Engineer: The target is a SnoaL-like domain-containing protein from Cercospora.

Target sequence: MSDQESSERLANMKKTLQALVHAYNEWNYEATKATQAEDFTFETRPLSMGREPLNGEQFKDLFINFLAPSFKDFKIEAESIIHDPESLQSVLHGFFNILTPKDHPVRLEVVMLFKFNETGEKFVKVQEFFDSKVYLESTKAMQAAAKGEE

Starting minibinder: MSDRVIRRVLKFFGLDGSEEQAERVVAAFREAGGDIDDDELFERVVVFFPRPMREAARRAFRRAR

Backbone model:
């Protein structure tokens, strides 16, 4: 891979990731979709959460129909970003700052793993590792289980 | 079957357990899916729950139908 090709790949990866962060901060599906390759997949992690990988259409369903109505506000706070153009991967470590319909702030620590297409212009895969303890503790089912221990 | 059963399950097993969230989610799935029946709606929603909670959510839905 030439130095020029590697440099162009890196520049594209940075642009694509910044476009995604902006699209998520506006919760804009069309802008989010614009960053996705045709064969895009989305994964929720850790694996113990047991959610199946989603294709692009299933991700649309999650994004528009499940998540959008669950937030009043959503902001990504990025602490660090690492790009590796040799492997076509990037990592974002940070937080999702969410305001719920009840006006409760939720600060969810995340690590997002990105796999790009060969040009770095589109995501082939996004994996979101999130603080599952924070998520699960917010559900009434988990709260009831904690209280109803024998 | 009314959307009330699905909303109750969403409130109990979903993030932020609010009636407003549950109402907004159900409305979004109804708009997107057209005139889908309650069983189909539930199955499209439950896949977004963590897997350890899905079977408990299915049991709750079946009992309340």
């Amino acid at each position: 891979m030439s130095d020029q090709e590697s440099s162009e790949r890196l520049a594209n990866m940075k642009k694509t990731l910044q476009a995604l962060v902006h699209a998520y901060n506006e919760w804009n599906y069309e802008a989010t979709k614009a960053t996705q390759a045709e064969d895009f997949t989305f994964e929720t992690r850790p694996l113990s959460m047991g959610r199946e990988p989603l294709n692009g259409e299933q991700f649309k369903d999650l994004f528009i129909n499940f998540l959008a109505p669950s937030f009043k506000d959503f902001k990504i706070e990025a602490e660090s970003i690492i790009h590796d153009p040799e492997s076509l991967q990037s990592v974002l470590h940070g937080f999702f700052n969410i305001l719920t319909p009840k006006d409760h702030p939720v600060r969810l620590e995340v690590v997002m793993l990105f796999k790009f297409n060969e040009t770095g212009e589109k995501f082939v895969k996004v994996q979101e590792f999130f603080d599952s303890k924070v998520y699960l503790e917010s559900t009434k089912a988990m709260q009831a289980a904690a209280k109803g221990e024998e | 079957m009314s959307d009330r059963v699905i909303r109750r399950v969403l409130k109990f097993f979903g993030l932020d357990g609010s009636e407003e969230q549950a109402e907004r989610v159900v409305a979004a799935f109804r708009e997107a899916g057209g005139d889908i029946d309650d069983d189909e709606l539930f199955e499209r929603v439950v896949v977004f729950f963590p897997r350890p909670m899905r079977e408990a959510a299915r049991r709750a839905f079946r009992r309340a139908r």

Every structure and binding effect here is computed, not measured.

How does the binder mutant F29W/F48Y/R51I stack up against the starting design?

Analyst: Behind it in predicted binding, so the start remains the working design. Binder F29 and F48 lie against target D61 and F66, and binder R51 forms a salt bridge with target E52. Isoleucine cannot keep that bridge, and larger rings may crowd the surface. The mutant has no reliable modelled placement, so its new contacts are unknown.

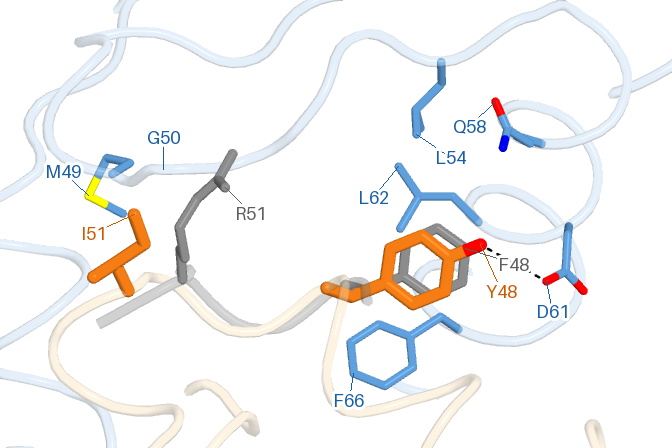
F48Y and R51I near target M49, G50, L62 and F66, with old side chains gray, new ones orange and target residues blue. Here and below, any dashes link polar atoms that lie close in one sampled model; the text counts only contacts that most of the models share.

Engineer: Does R24W/F29Y/F48E strengthen the binder's hold?

Analyst: No, predicted binding weakens. Binder R24 hydrogen-bonds to the backbone of target P69, and F48E would put a negative charge beside target D61 and the nonpolar L62 and F66. Either change could be costly, but the mutant's position is uncertain.

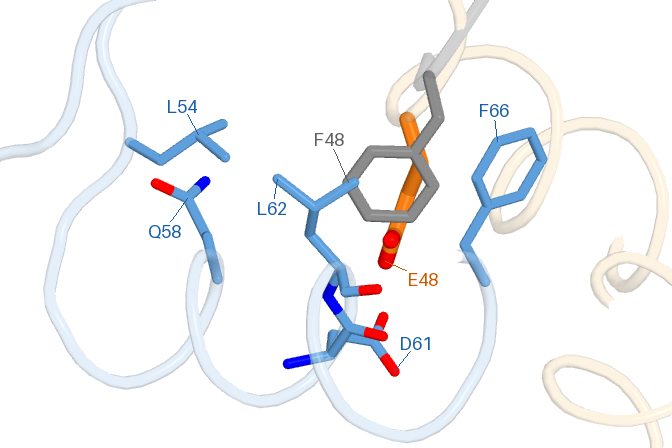
F48E overlaid on the earlier pose, near target D61, L62 and F66.

Engineer: Would L15P/A32V/R44L be a stronger or weaker candidate?

Analyst: Weaker, the predictions suggest, with no dependable binding mode. Leucine cannot replace binder R44's salt bridge to target D61, and proline may distort the loop where L15 meets target Y135. Binder A32 only grazes target N65.

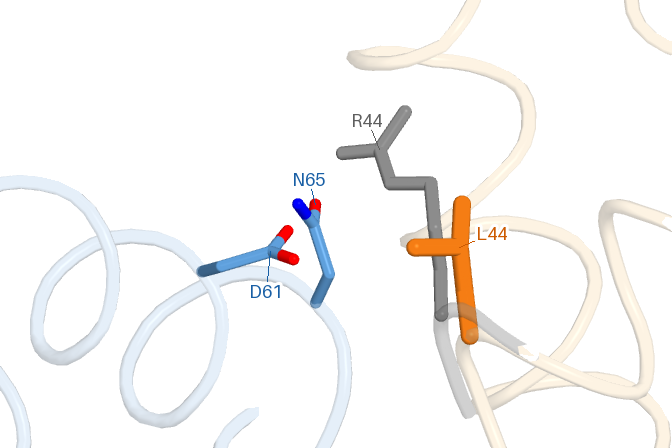
R44L overlaid on the earlier pose, near target D61 and N65.

Engineer: Does L10I/A28V/F48Y hurt binding?

Analyst: Yes, it is predicted to. Binder A28 sits against target N65, and L10 brushes target F66. Their β-branched replacements suit helices less well, while F48Y adds a hydroxyl to a largely nonpolar contact. Without a clear pose, these remain guesses.

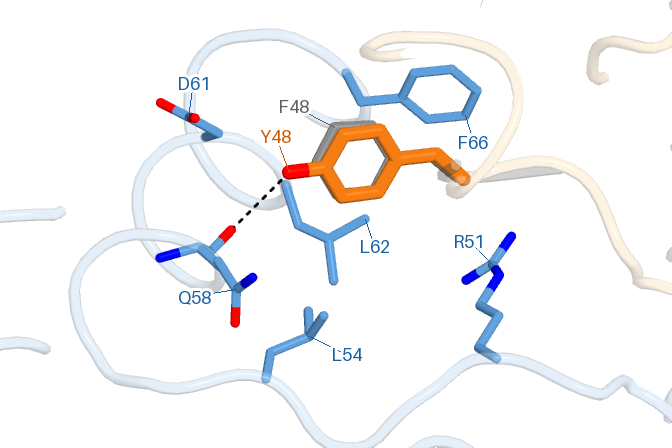
F48Y near target L54, D61, L62 and F66.

Engineer: How does L10K/V25A/V45F compare?

Analyst: It falls behind in the predictions and finds no settled position. Binder V25 rests on target P69, and V45 on target F66. Shrinking one, enlarging the other and putting a charge at position 10 plausibly spoils the fit.

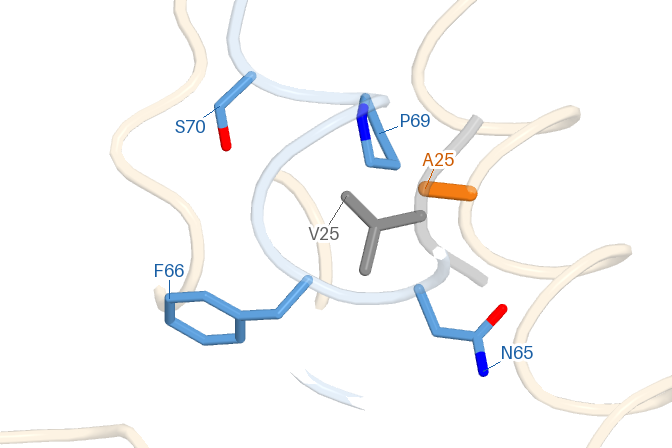
V25A near target N65, F66, P69 and S70.

Engineer: Does F13Y/P50E tighten the hold?

Analyst: No, computed binding gets weaker, and the placement is unresolved. Binder F13 has no consistent target contact, whereas P50 nestles against target M49 and Y135. Glutamate would trade that rigid, nonpolar ring for a flexible charge, making it my likelier suspect.

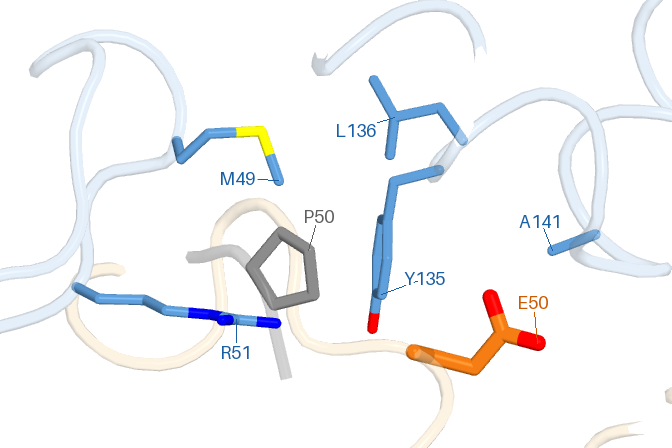
P50E overlaid on the earlier pose, near target M49 and Y135.

Engineer: Is R24Y/F48Q/R54K a stronger or weaker prospect?

Analyst: Weaker, by prediction, so the start still stands. Lysine could preserve binder R54's salt bridge with target E52, but glutamine gives up F48's aromatic surface, and tyrosine may not reproduce R24's bond to target P69. No trustworthy pose emerges to check this.

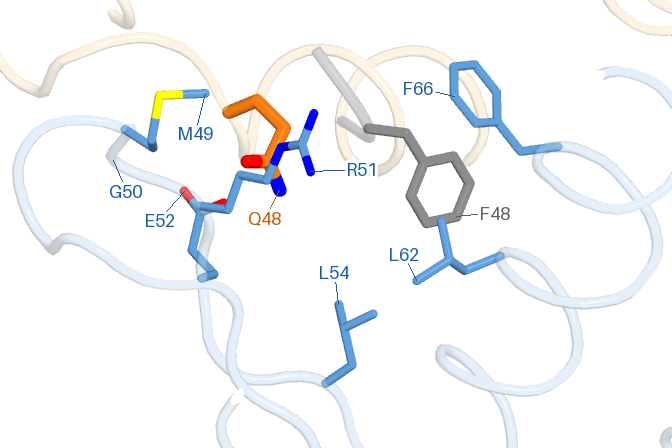
F48Q overlaid on the earlier pose, near target L54, L62 and F66.

Engineer: Does Q21T/V47I harm binding?

Analyst: No, it is predicted to help, and this becomes the working design. Binder T21 still touches target S70, though without glutamine's hydrogen bond, and R24 loses its bond to target P69. The longer I47 reaches target Q58, where valine had no steady partner. That added contact may outweigh the losses, though neither substitution is tested alone.

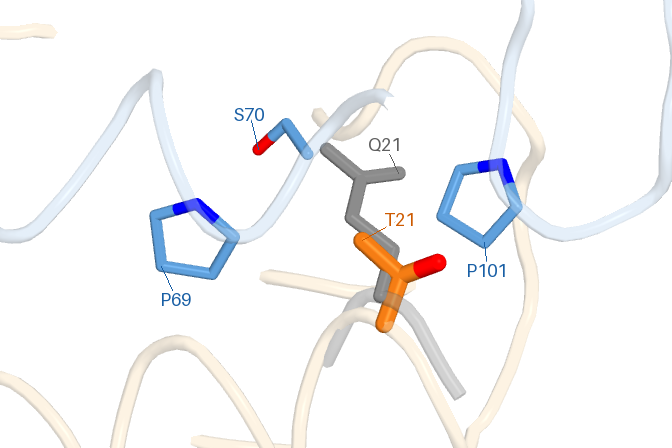
Q21T near target P69, S70 and P101.

Engineer: Where does F13I/D16F/R54P stand against that design?

Analyst: Far behind in predicted binding, with no credible pose. Binder D16 lies against target T100 and K102 and hydrogen-bonds to the latter's backbone, a polar setting for phenylalanine. R54P removes the salt bridge to target E52 and puts proline in a helix. F13 makes only glancing contacts.

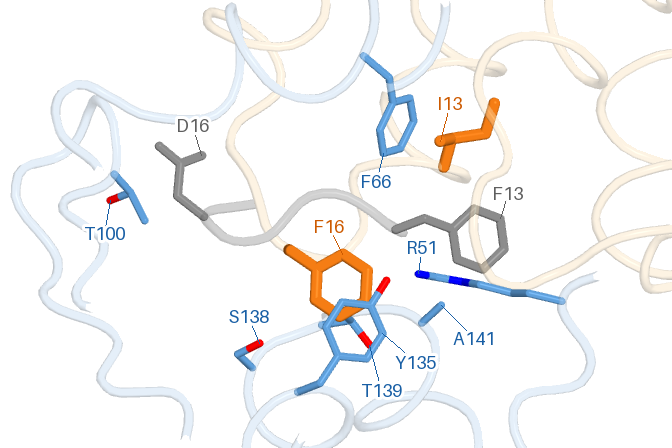
D16F and F13I overlaid on the earlier pose, near target T100, Y135, T139 and A141.

Engineer: Does T21Q/R24E strengthen binding?

Analyst: No, it is expected to weaken greatly, and the placement becomes doubtful. Glutamine 21 already fits beside target S70 in the starting design, so suspicion falls on R24E. Glutamate offers less reach over target P69 and cannot donate a hydrogen bond to its backbone.

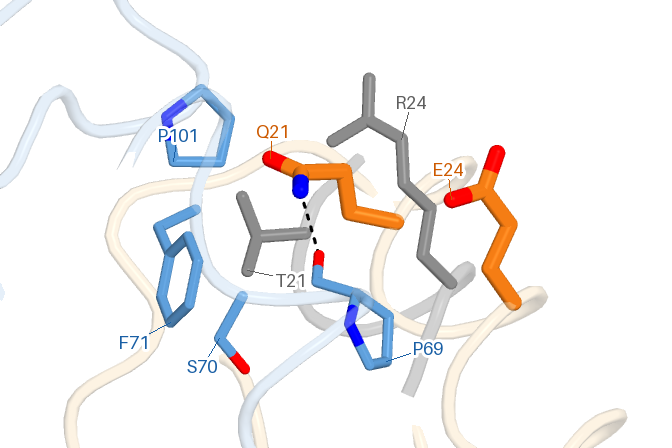
T21Q and R24E near target P69, S70 and F71.

Engineer: Would G17P/F49L/P50S make a stronger or weaker candidate?

Analyst: Much weaker, it seems from the modelling, which cannot place it firmly. Binder G17 skims target K140, F49 touches target F66, and P50 touches target M49. As with P50E, losing the proline may loosen the loop and cost a nonpolar contact.

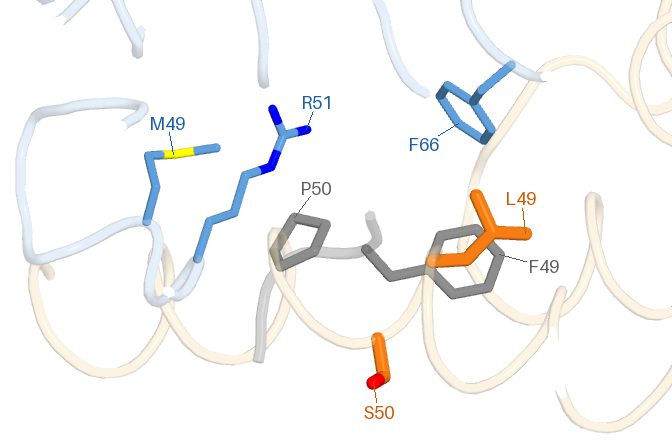
P50S and F49L overlaid on the earlier pose, near target M49, R51 and F66.

Engineer: Does F12Q/S18D/V25F hurt?

Analyst: Yes, predicted binding drops sharply, and the pose is unreliable. Binder F12 makes a backbone hydrogen bond with target A141, and S18 touches target K102, which might welcome aspartate. But V25 fits against target F66 and P69, where phenylalanine may be too bulky.

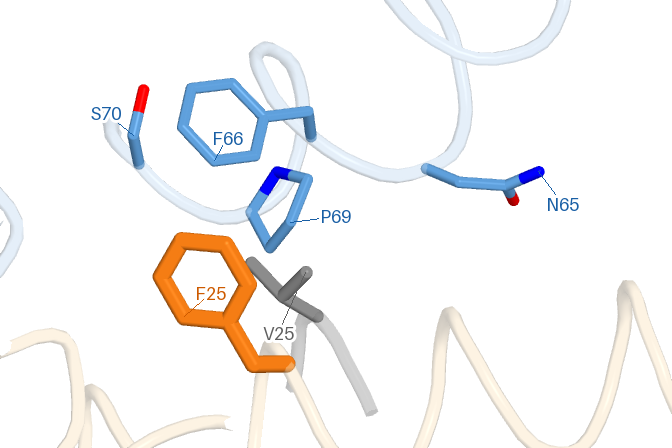
V25F near target N65, F66, P69 and S70.

Engineer: How does D3S/F12L/G17P measure up?

Analyst: It comes out ahead in predicted binding and becomes the working design. Binder L12 meets target M142, and the backbone bond to A141 goes. Neither S3 nor P17 has a steady target contact. Elsewhere, binder V9 gains target F66 and F13 gains target R51 and L62, while S18, F48 and F49 each lose contact with a partner. The first helix appears to reseat, which may explain the gain.

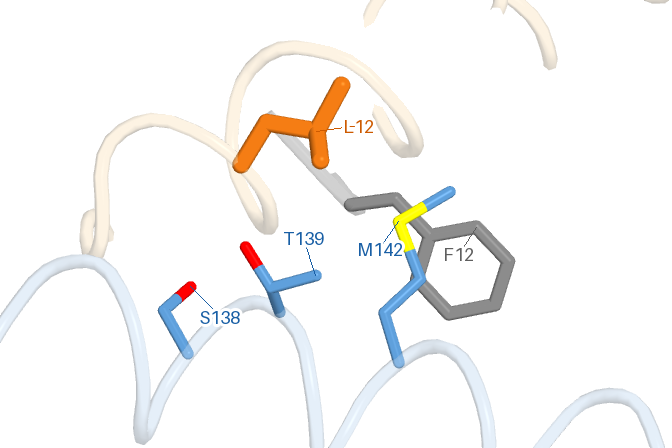
F12L near target S138, T139 and M142, with the old binder overlaid on the new pose.

Engineer: Does E20R/A32T/F49L improve the grip?

Analyst: Yes, predicted binding strengthens greatly, and all three carry forward. Binder T32 presses against target N65 and hydrogen-bonds to it, which alanine's methyl cannot do. R20 and L49 have no steady target contacts. Binder F13 adds a backbone hydrogen bond to target R51, L15 reaches target S70 and F48 regains target L54, though F29 leaves target F66. T32 offers the most direct explanation, but is not isolated.

Both G17P and F49L have now appeared in improved designs, which points further toward P50S as their earlier mutant's problem.

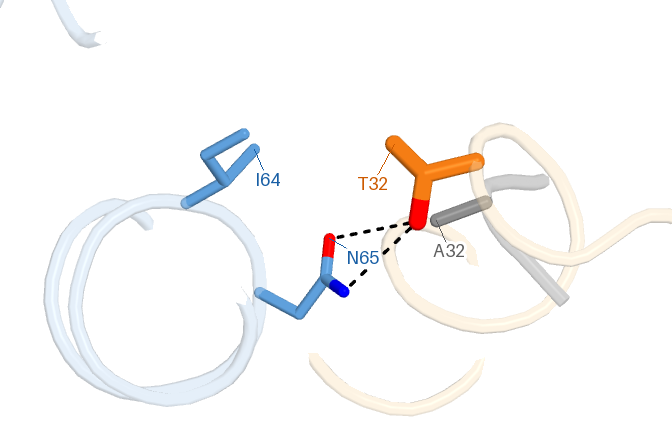
A32T near target I64 and N65.

Engineer: Is S18H/R24Y a stronger or weaker candidate?

Analyst: Far weaker, the predictions say, with no convincing placement. Binder S18 only brushes target K102, but R24 once more hydrogen-bonds to the backbone of target P69. Every mutant replacing R24 has fared worse, suggesting arginine suits this spot, although other substitutions always came along.

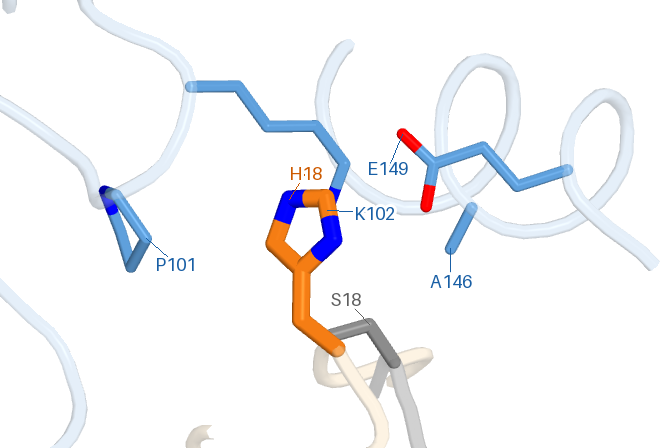
S18H overlaid on the earlier pose, near target P101, K102, A146 and E149.

Engineer: Does F13Y/L15R hurt binding?

Analyst: No, it helps in the predictions, and both are kept. Binder Y13 retains phenylalanine's contacts with target R51, L62, F66 and L67 and its backbone bonds to R51 and Y135, while adding a side-chain hydrogen bond to R51. Binder R15 gives up leucine's contact with target F66 but hydrogen-bonds to target S70. F13Y accompanied a loss earlier, but that was alongside P50E and before position 13 engaged this patch.

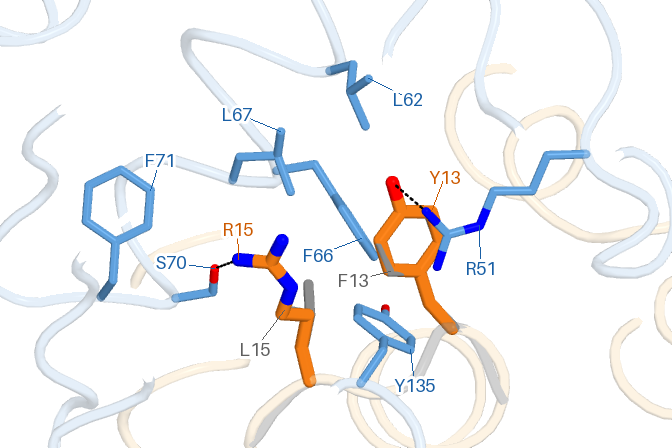
F13Y and L15R near target R51, L62, F66, L67, S70 and Y135.

Engineer: Which design is best overall?

Analyst: That one, with far better predicted binding than the start and a confidently modelled interface.

Final sequence: MSSRVIRRVLKLYGRDPSERTAERVVAAFRETGGDIDDDELFERVVIFLPRPMREAARRAFRRAR

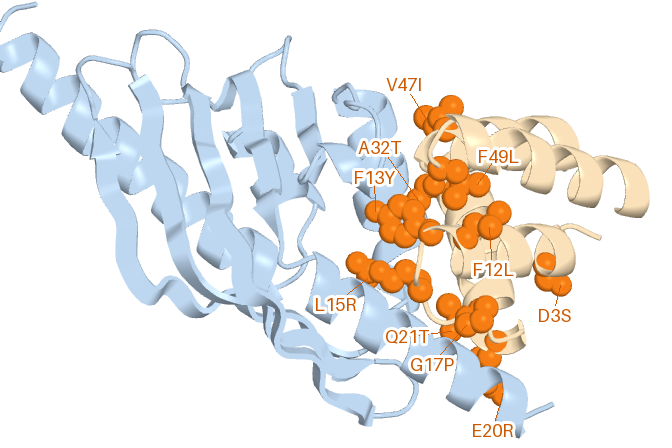
The whole final complex, with the target pale blue, the binder pale orange and side chains that differ from the start as orange spheres.

Engineer: What does this target want from a binder?

Analyst: The predictions favor nonpolar coverage of the patch around target L62, F66 and P69. Binder Y13 and F48 supply aromatic rings there, V9, L10 and V25 add aliphatic contacts, and F29 and I47 meet nearby target D61 and Q58.

Around that patch they favor matched polar groups: binder Y13 with target R51, T32 with target N65 and R15 with target S70. Salt bridges join binder R44 to target D61, R51 and R54 to target E52, R7 to target E150, and D16 to target K102.

They disfavor replacing binder F48, R24 or P50, resizing V25, and removing those salt bridges. Since every mutant combines substitutions, these are recurring patterns or chemical inferences rather than isolated effects.